# Side-chain changes in a minibinder against a bacterial tyrosine phosphatase domain

The target is a bacterial protein containing a tyrosine-protein phosphatase domain. The site spans exposed β-strands, neighbouring helices and a proline-containing loop, and the 63-residue binder faces it mainly with its second and third helices.

Target sequence: MIDISKITEYLYVGSRVGKEHADELLVLNFNLIISMIGQMPPDEIYTLPPFNVLWIRTYDTLFTPITVKKLLVGVAAAAPVIQNKGKVLVFCMEGKRRSVAMAAAILISMGHTSKEAIDLLTTARKVADPRRWYIRRQIIAFEKYWGRNKSNE

Starting binder: QELSEAEYEKEAKALKAALKKYGLYEYFKEYLDNAKNPEEKREGFLFVKNVLEFYIKLKKDEQ

Structure prediction before any mutation:
Amino acid sequence: MIDISKITEYLYVGSRVGKEHADELLVLNFNLIISMIGQMPPDEIYTLPPFNVLWIRTYDTLFTPITVKKLLVGVAAAAPVIQNKGKVLVFCMEGKRRSVAMAAAILISMGHTSKEAIDLLTTARKVADPRRWYIRRQIIAFEKYWGRNKSNE
Amino acid sequence: QELSEAEYEKEAKALKAALKKYGLYEYFKEYLDNAKNPEEKREGFLFVKNVLEFYIKLKKDEQ
Repeated sequence: MIDISKITEYLYVGSRVGKEHADELLVLNFNLIISMIGQMPPDEIYTLPPFNVLWIRTYDTLFTPITVKKLLVGVAAAAPVIQNKGKVLVFCMEGKRRSVAMAAAILISMGHTSKEAIDLLTTARKVADPRRWYIRRQIIAFEKYWGRNKSNE
Repeated sequence: QELSEAEYEKEAKALKAALKKYGLYEYFKEYLDNAKNPEEKREGFLFVKNVLEFYIKLKKDEQ
């Protein structure tokens, strides 16, 4: 059984999914899968129809923070899916930090504050750890970026 | 949305150039370089094009 948590009707977060989970993922009908695991590519099966996978290479370290650019790439992929009533899965190795940061950026792009996004994620997924300072910092950085660009005049 | 082989190659080349312009090619190169059959070509092309178009829209909203 795969380790994923439903955050909203359109967004799921979990630990690593491999080819052994493909049948379960087909039943769940994700329109986009985002891997945040920088150390390994997503399984090749997820690069084939009916799957769509986006590989955003990140590492769970203080020294290689998840850049706002990488979060924006994930949002650019997720937003049209969500606008068309589709579903997005975001995963990393443990489903605690990297994928949770990406999910927070997606939630912010949908209108949530960083505080609301973190609350949703930690309520829905008990192992989620977005308040770790070097993760939370990047979520807030994305929120600031997003707010500035949405309020341009 | 069916493309002939020649039309696909032309459109894929243009899409690769646009992705490189925006610094996005590394995220999508497998979809464009490794597609082996018409279904993979069509689905990968549409996925990548849709993401690029939305990304460009986001960047224009910065102005």

All structures and effects on binding come from structure prediction, so they are presumably reasonable estimates, but none has been measured. Each round alters the incumbent, the best design up to that point, and is compared with it.

## F47L/Q63G

Following F47L/Q63G, the complex is predicted to show severely impaired binding. Binder Phe47, in helix 3, originally rests against target Leu32 and Asn52, while the terminal Gln63 has no stable partner. The variant cannot be placed reliably on the target. Losing the aromatic ring is the likelier cause, although the two changes are not separated.

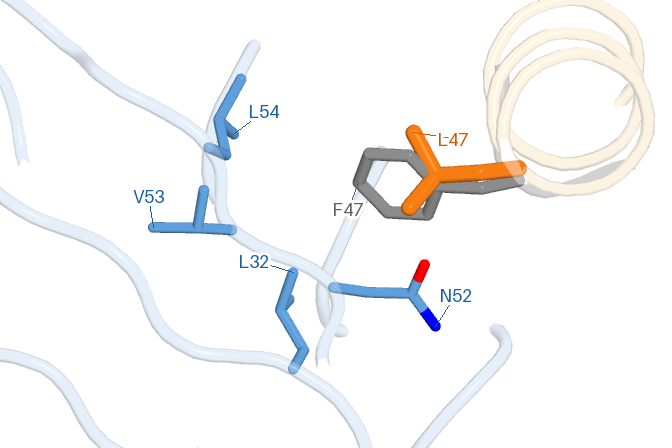
F47L overlaid on the earlier pose, with the old side chain gray, the new one orange and target Leu32, Asn52, Val53 and Leu54 blue. In every panel, a dashed line is a polar contact in that particular model; the text follows the consensus of the predictions, so the two can differ.

## Y27N

Y27N is predicted to fall far behind the incumbent. Binder Tyr27, in helix 2, covers target Leu54, Ile56 and Val73, a hydrophobic patch where strand meets helix. With asparagine, no dependable binding mode emerges, probably because a short polar amide cannot cover these aliphatic side chains.

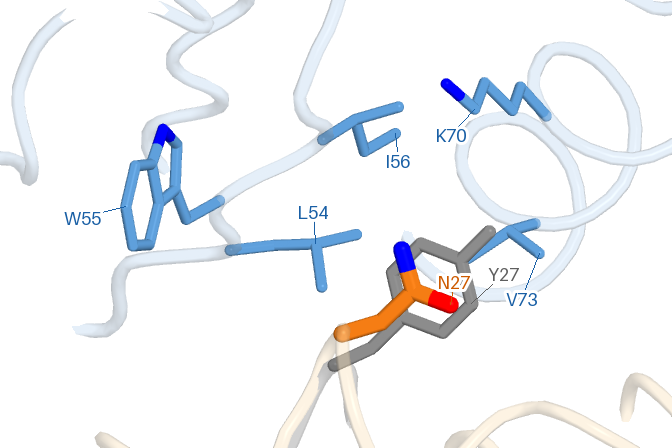
Y27N with target Leu54, Trp55, Ile56, Lys70 and Val73.

## L58E

The L58E variant looks, in prediction, like a much worse binder than the incumbent. Binder Leu58, in helix 3, nestles among target Leu72, Ala76 and Trp146, and replacing it leaves the docking uncertain. Glutamate would have to shed water to enter this nonpolar setting, which plausibly explains the loss.

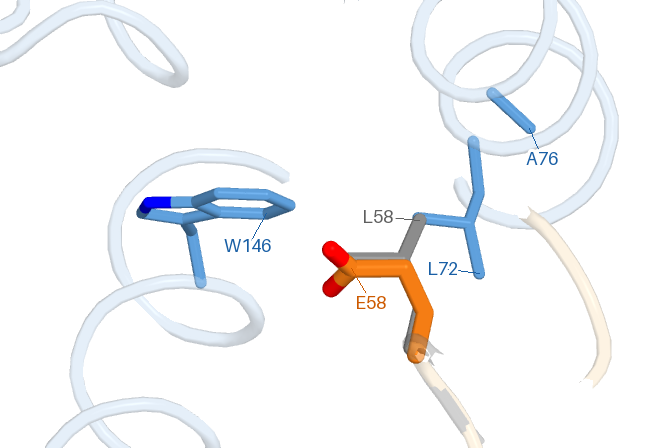
L58E overlaid on the earlier pose, with target Leu72, Ala76 and Trp146.

## F28M

Our model suggests that F28M greatly hinders recognition of the target. Binder Phe28, in helix 2, lies against target Leu54, whereas the methionine variant finds no convincing position. Methionine is also hydrophobic, so the ring's shape and rigidity may matter, either at the interface or in the binder's own packing.

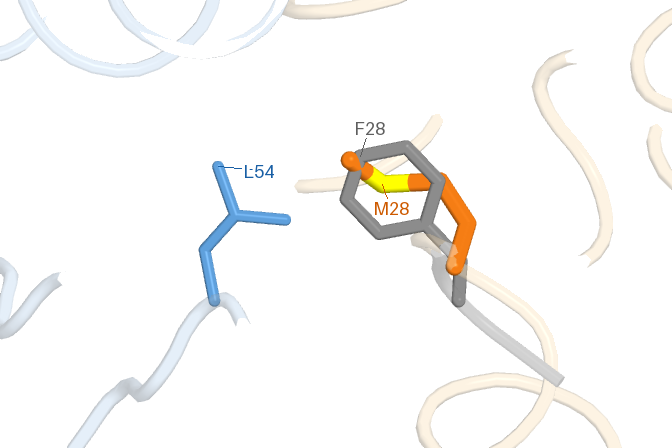
F28M with target Leu54.

## L24H/F47M

With L24H/F47M, predicted binding is severely impaired. Binder Leu24, in helix 2, only grazes target Lys69 and Val73, while Phe47 supplies the contact with target Leu32 and Asn52. No trustworthy complex is obtained. A second loss on replacing Phe47 points to that ring, but the more polar histidine could also be responsible.

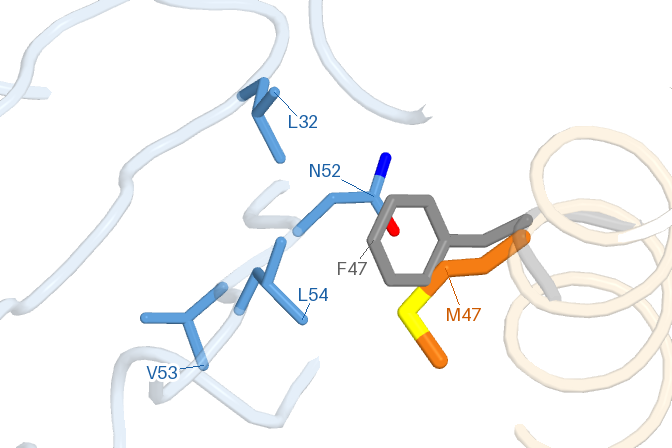
F47M overlaid on the earlier pose, with target Leu32, Asn52, Val53 and Leu54.

## F47Y/E62M

Set against the incumbent, F47Y/E62M is expected to underperform. Binder Tyr47 leaves target Leu32 and Asn52 for Ala77, hydrogen-bonding to its backbone. Binder Met62, near the end of helix 3, still touches target Tyr145 but lacks the hydrogen bond that glutamate made.

Elsewhere, binder Phe28 reaches target Val73, but binder Glu39, Glu40 and Glu43 lose contacts with the target's Leu48–Pro49 loop. The added hydroxyl may redirect the ring at that loop's expense, though neither change is isolated.

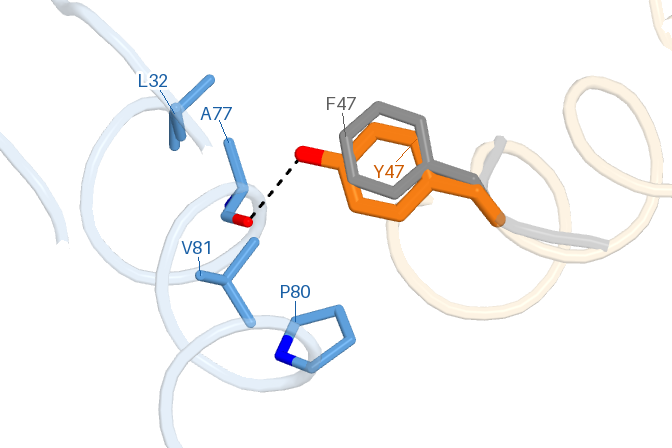
F47Y with the old binder overlaid on the new pose, beside target Leu32, Ala77, Pro80 and Val81.

## F28R

As modelled, the F28R variant looks like a far worse binder. Arginine puts a charge where binder Phe28 met target Leu54, and the binder's placement becomes unreliable. Since neutral methionine also fares badly, the shared problem is more likely the missing ring than charge alone.

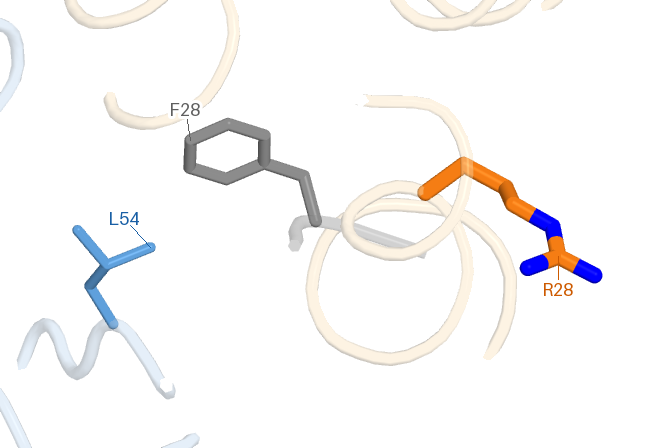
F28R overlaid on the earlier pose, with target Leu54.

## D61M/E62L

Our model suggests that D61M/E62L enhances recognition of the target, and it becomes the incumbent. Binder Asp61 had a backbone hydrogen bond with target Asn152, whereas Met61 merely brushes target Trp146 and Asn149. Binder Leu62 gives up glutamate's hydrogen bond to target Tyr145 but lies across Tyr145, Trp146, Asn149 and Lys150.

Binder Tyr55 also gains target Val73 and binder Lys59 gains target Leu72, while binder Phe54 loses target Gln83. Nonpolar coverage of the target's aromatic pair seems to outweigh the lost hydrogen bonds, but the credit belongs to both changes jointly.

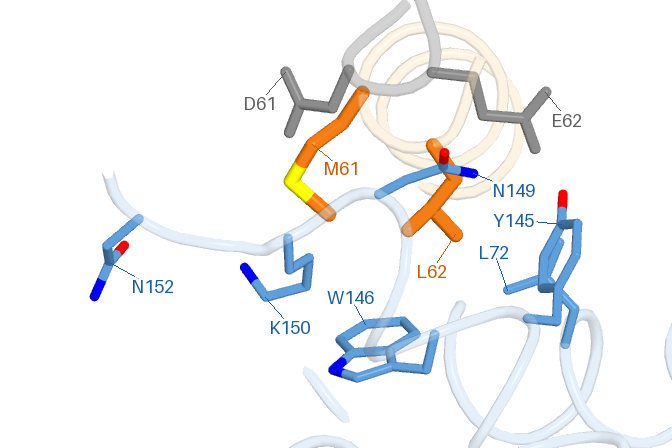
D61M/E62L with target Leu72, Tyr145, Trp146, Asn149, Lys150 and Asn152.

## Y55E/L62R

Following Y55E/L62R, the complex shows much weaker predicted binding. Binder Tyr55, in helix 3, covered target Leu72, Val73 and Ala76, but glutamate hardly reaches Leu72 and Ala76. Binder Arg62 keeps target Tyr145 and Asn149 while losing Trp146 and Lys150.

The binder shifts, bringing its Phe28 and Phe47 against target Ala77 and breaking, among other contacts, a salt bridge from binder Lys36 to target Glu44. Both changes put charge on largely nonpolar surface, and either could drive the loss.

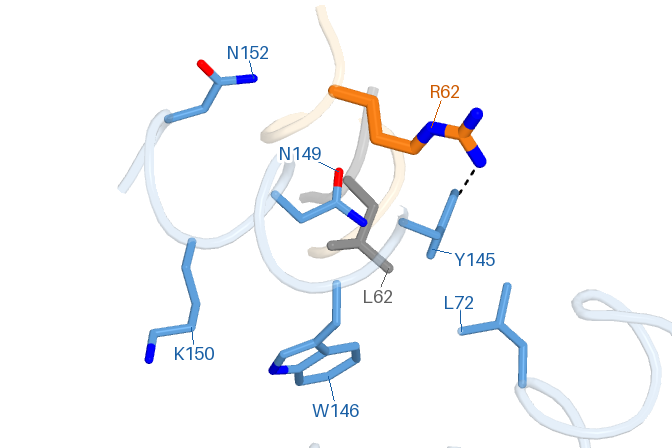
L62R with target Leu72, Tyr145, Trp146, Asn149, Lys150 and Asn152.

## K59N

K59N is predicted to underperform the incumbent. Binder Lys59, in helix 3, leans on target Leu72, whereas asparagine only skims Leu72 and Tyr145. Lysine's long methylene chain probably provides packing that the shorter amide cannot.

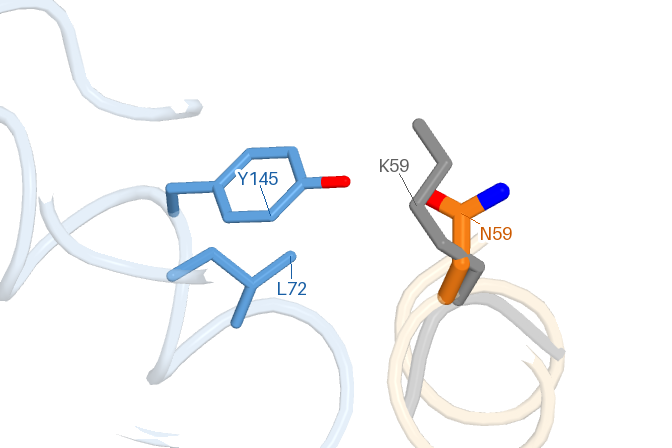
K59N with target Leu72 and Tyr145.

## E43N

The E43N variant looks like neither a better nor a worse binder in prediction, and is not retained. Both side chains at this helix 3 position touch target Pro49, suggesting that the contact does not need a negative charge.

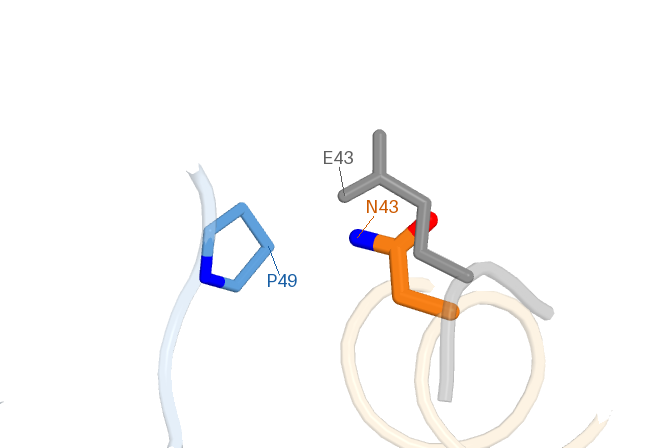
E43N with target Pro49.

## A18E

Our model suggests that A18E has little effect on recognition, so the incumbent stays. Binder position 18, in helix 1, has no persistent target partner as either alanine or glutamate. Binder Leu58 picks up target Val75, without evident benefit.

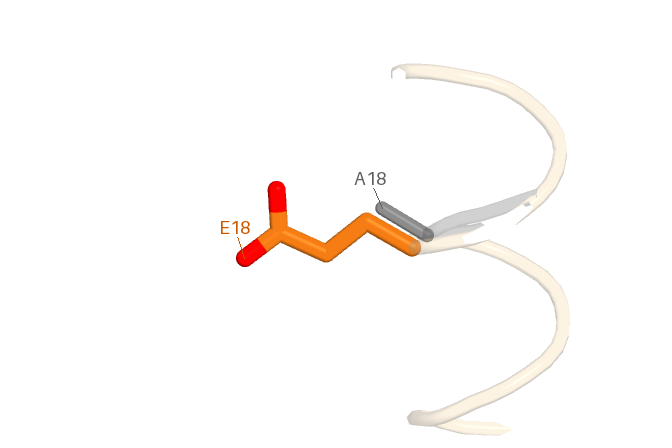
A18E, with no target residue near enough to be drawn.

## E30I

Following E30I, the complex shows improved predicted binding, and the change is carried forward. Binder Glu30, in helix 2, lay against target Trp55, while isoleucine settles against target Thr47. Binder Phe54 also regains target Gln83. A branched hydrocarbon may suit threonine's methyl group and is easier to bury than a carboxylate.

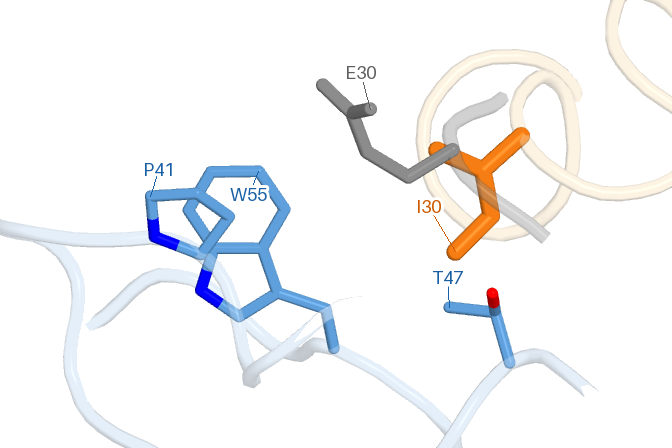
E30I with target Pro41, Thr47 and Trp55.

## Y31N

Y31N is expected to outperform the incumbent and replaces it. Binder Tyr31, in helix 2, touched target Thr47 and Val53 and hydrogen-bonded to the Val53 backbone. Asparagine keeps that bond without the ring's packing.

Binder Ile30 now reaches target Pro42 and Trp55, and binder Tyr27 reaches target Lys70, although binder Glu39 loses target Pro49. The smaller side chain may let helix 2 sit closer while still satisfying the strand's backbone.

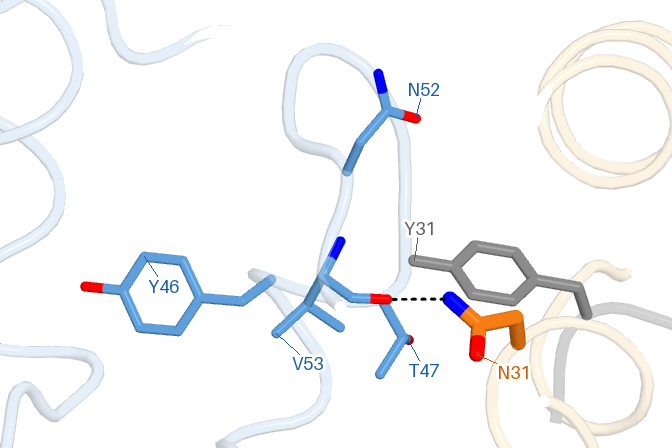
Y31N with target Tyr46, Thr47, Asn52 and Val53.

## F54Y

The F54Y variant looks about equal to the incumbent in predicted binding and is not adopted. At this helix 3 position, tyrosine preserves phenylalanine's contacts with target Ala76, Ala79 and Pro80 and adds a hydrogen bond to target Gln83. That bond may merely replace bonds to water.

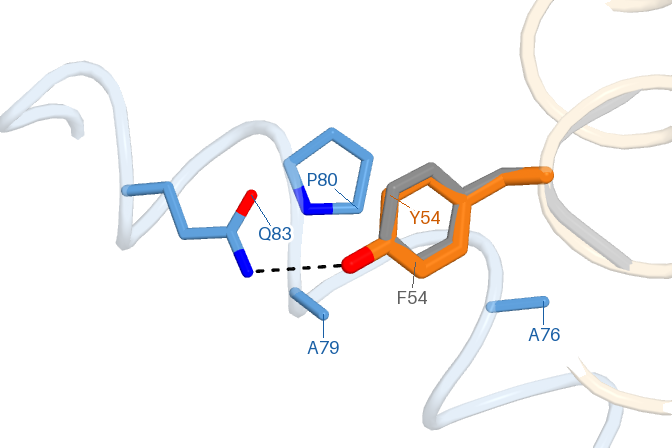
F54Y with target Ala76, Ala79, Pro80 and Gln83.

## E43N/F54T

Our model suggests that E43N/F54T leaves recognition essentially unchanged, and the incumbent stands. Binder Asn43 keeps target Pro49 and adds a hydrogen bond to target Asn52. Binder Thr54 retains target Ala76 but loses Ala79 and Pro80. The ring at position 54 may be dispensable, or the new bond may offset its loss.

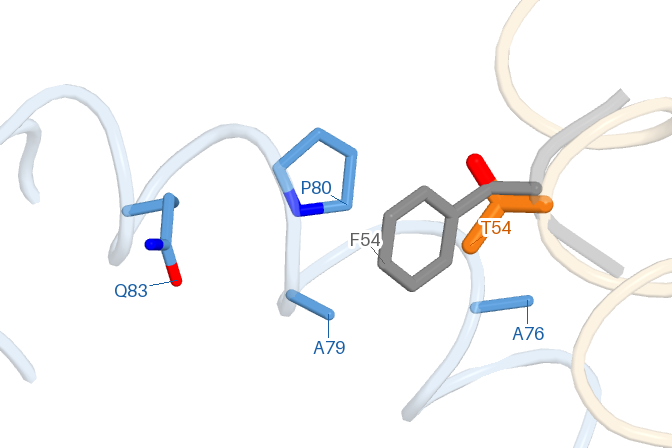
F54T with target Ala76, Ala79, Pro80 and Gln83.

## E30I/Y31N/D61M/E62L

The best design overall combines E30I/Y31N/D61M/E62L. It is predicted to bind far better than the starting design, with a confidently modelled interface.

Final binder: QELSEAEYEKEAKALKAALKKYGLYEYFKINLDNAKNPEEKREGFLFVKNVLEFYIKLKKMLQ

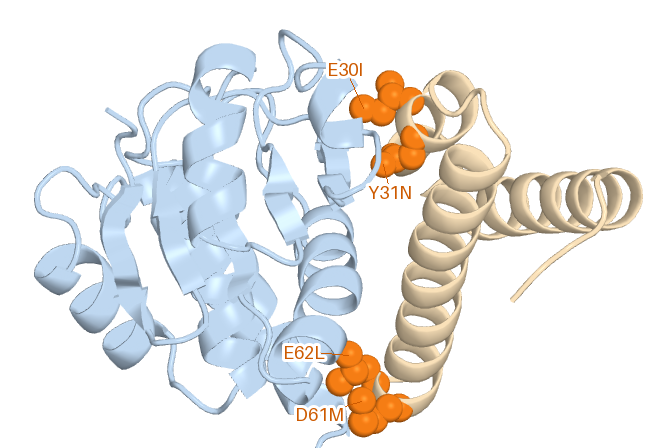
The final complex, with the target pale blue, the binder pale orange and side chains that differ from the start as orange spheres.

## What the target asks of a binder

The predictions favor a hydrophobic centre, with binder Tyr27 over target Ile56 and Val73, binder Phe28 on target Leu54, and binder Leu58 among target Leu72, Val75, Ala76 and Trp146. They also favor keeping binder Phe47 by target Leu32 and Asn52, and binder Tyr55 along target Leu72, Val73 and Ala76, although these two are only altered alongside other changes.

Around that centre, they favor a branched nonpolar residue at binder position 30, a compact hydrogen-bonding residue at 31 facing the target Val53 backbone, and a long side chain at 59. The nonpolar pair Met61/Leu62 is preferred near target Tyr145 and Trp146. Binder positions 18, 43 and 54 tolerate the replacements tried.

The predictions disfavor removing the central aromatic rings, even for another hydrophobic group, and placing charged or short polar side chains on the target's nonpolar patches. An extra hydrogen bond does not by itself improve predicted binding.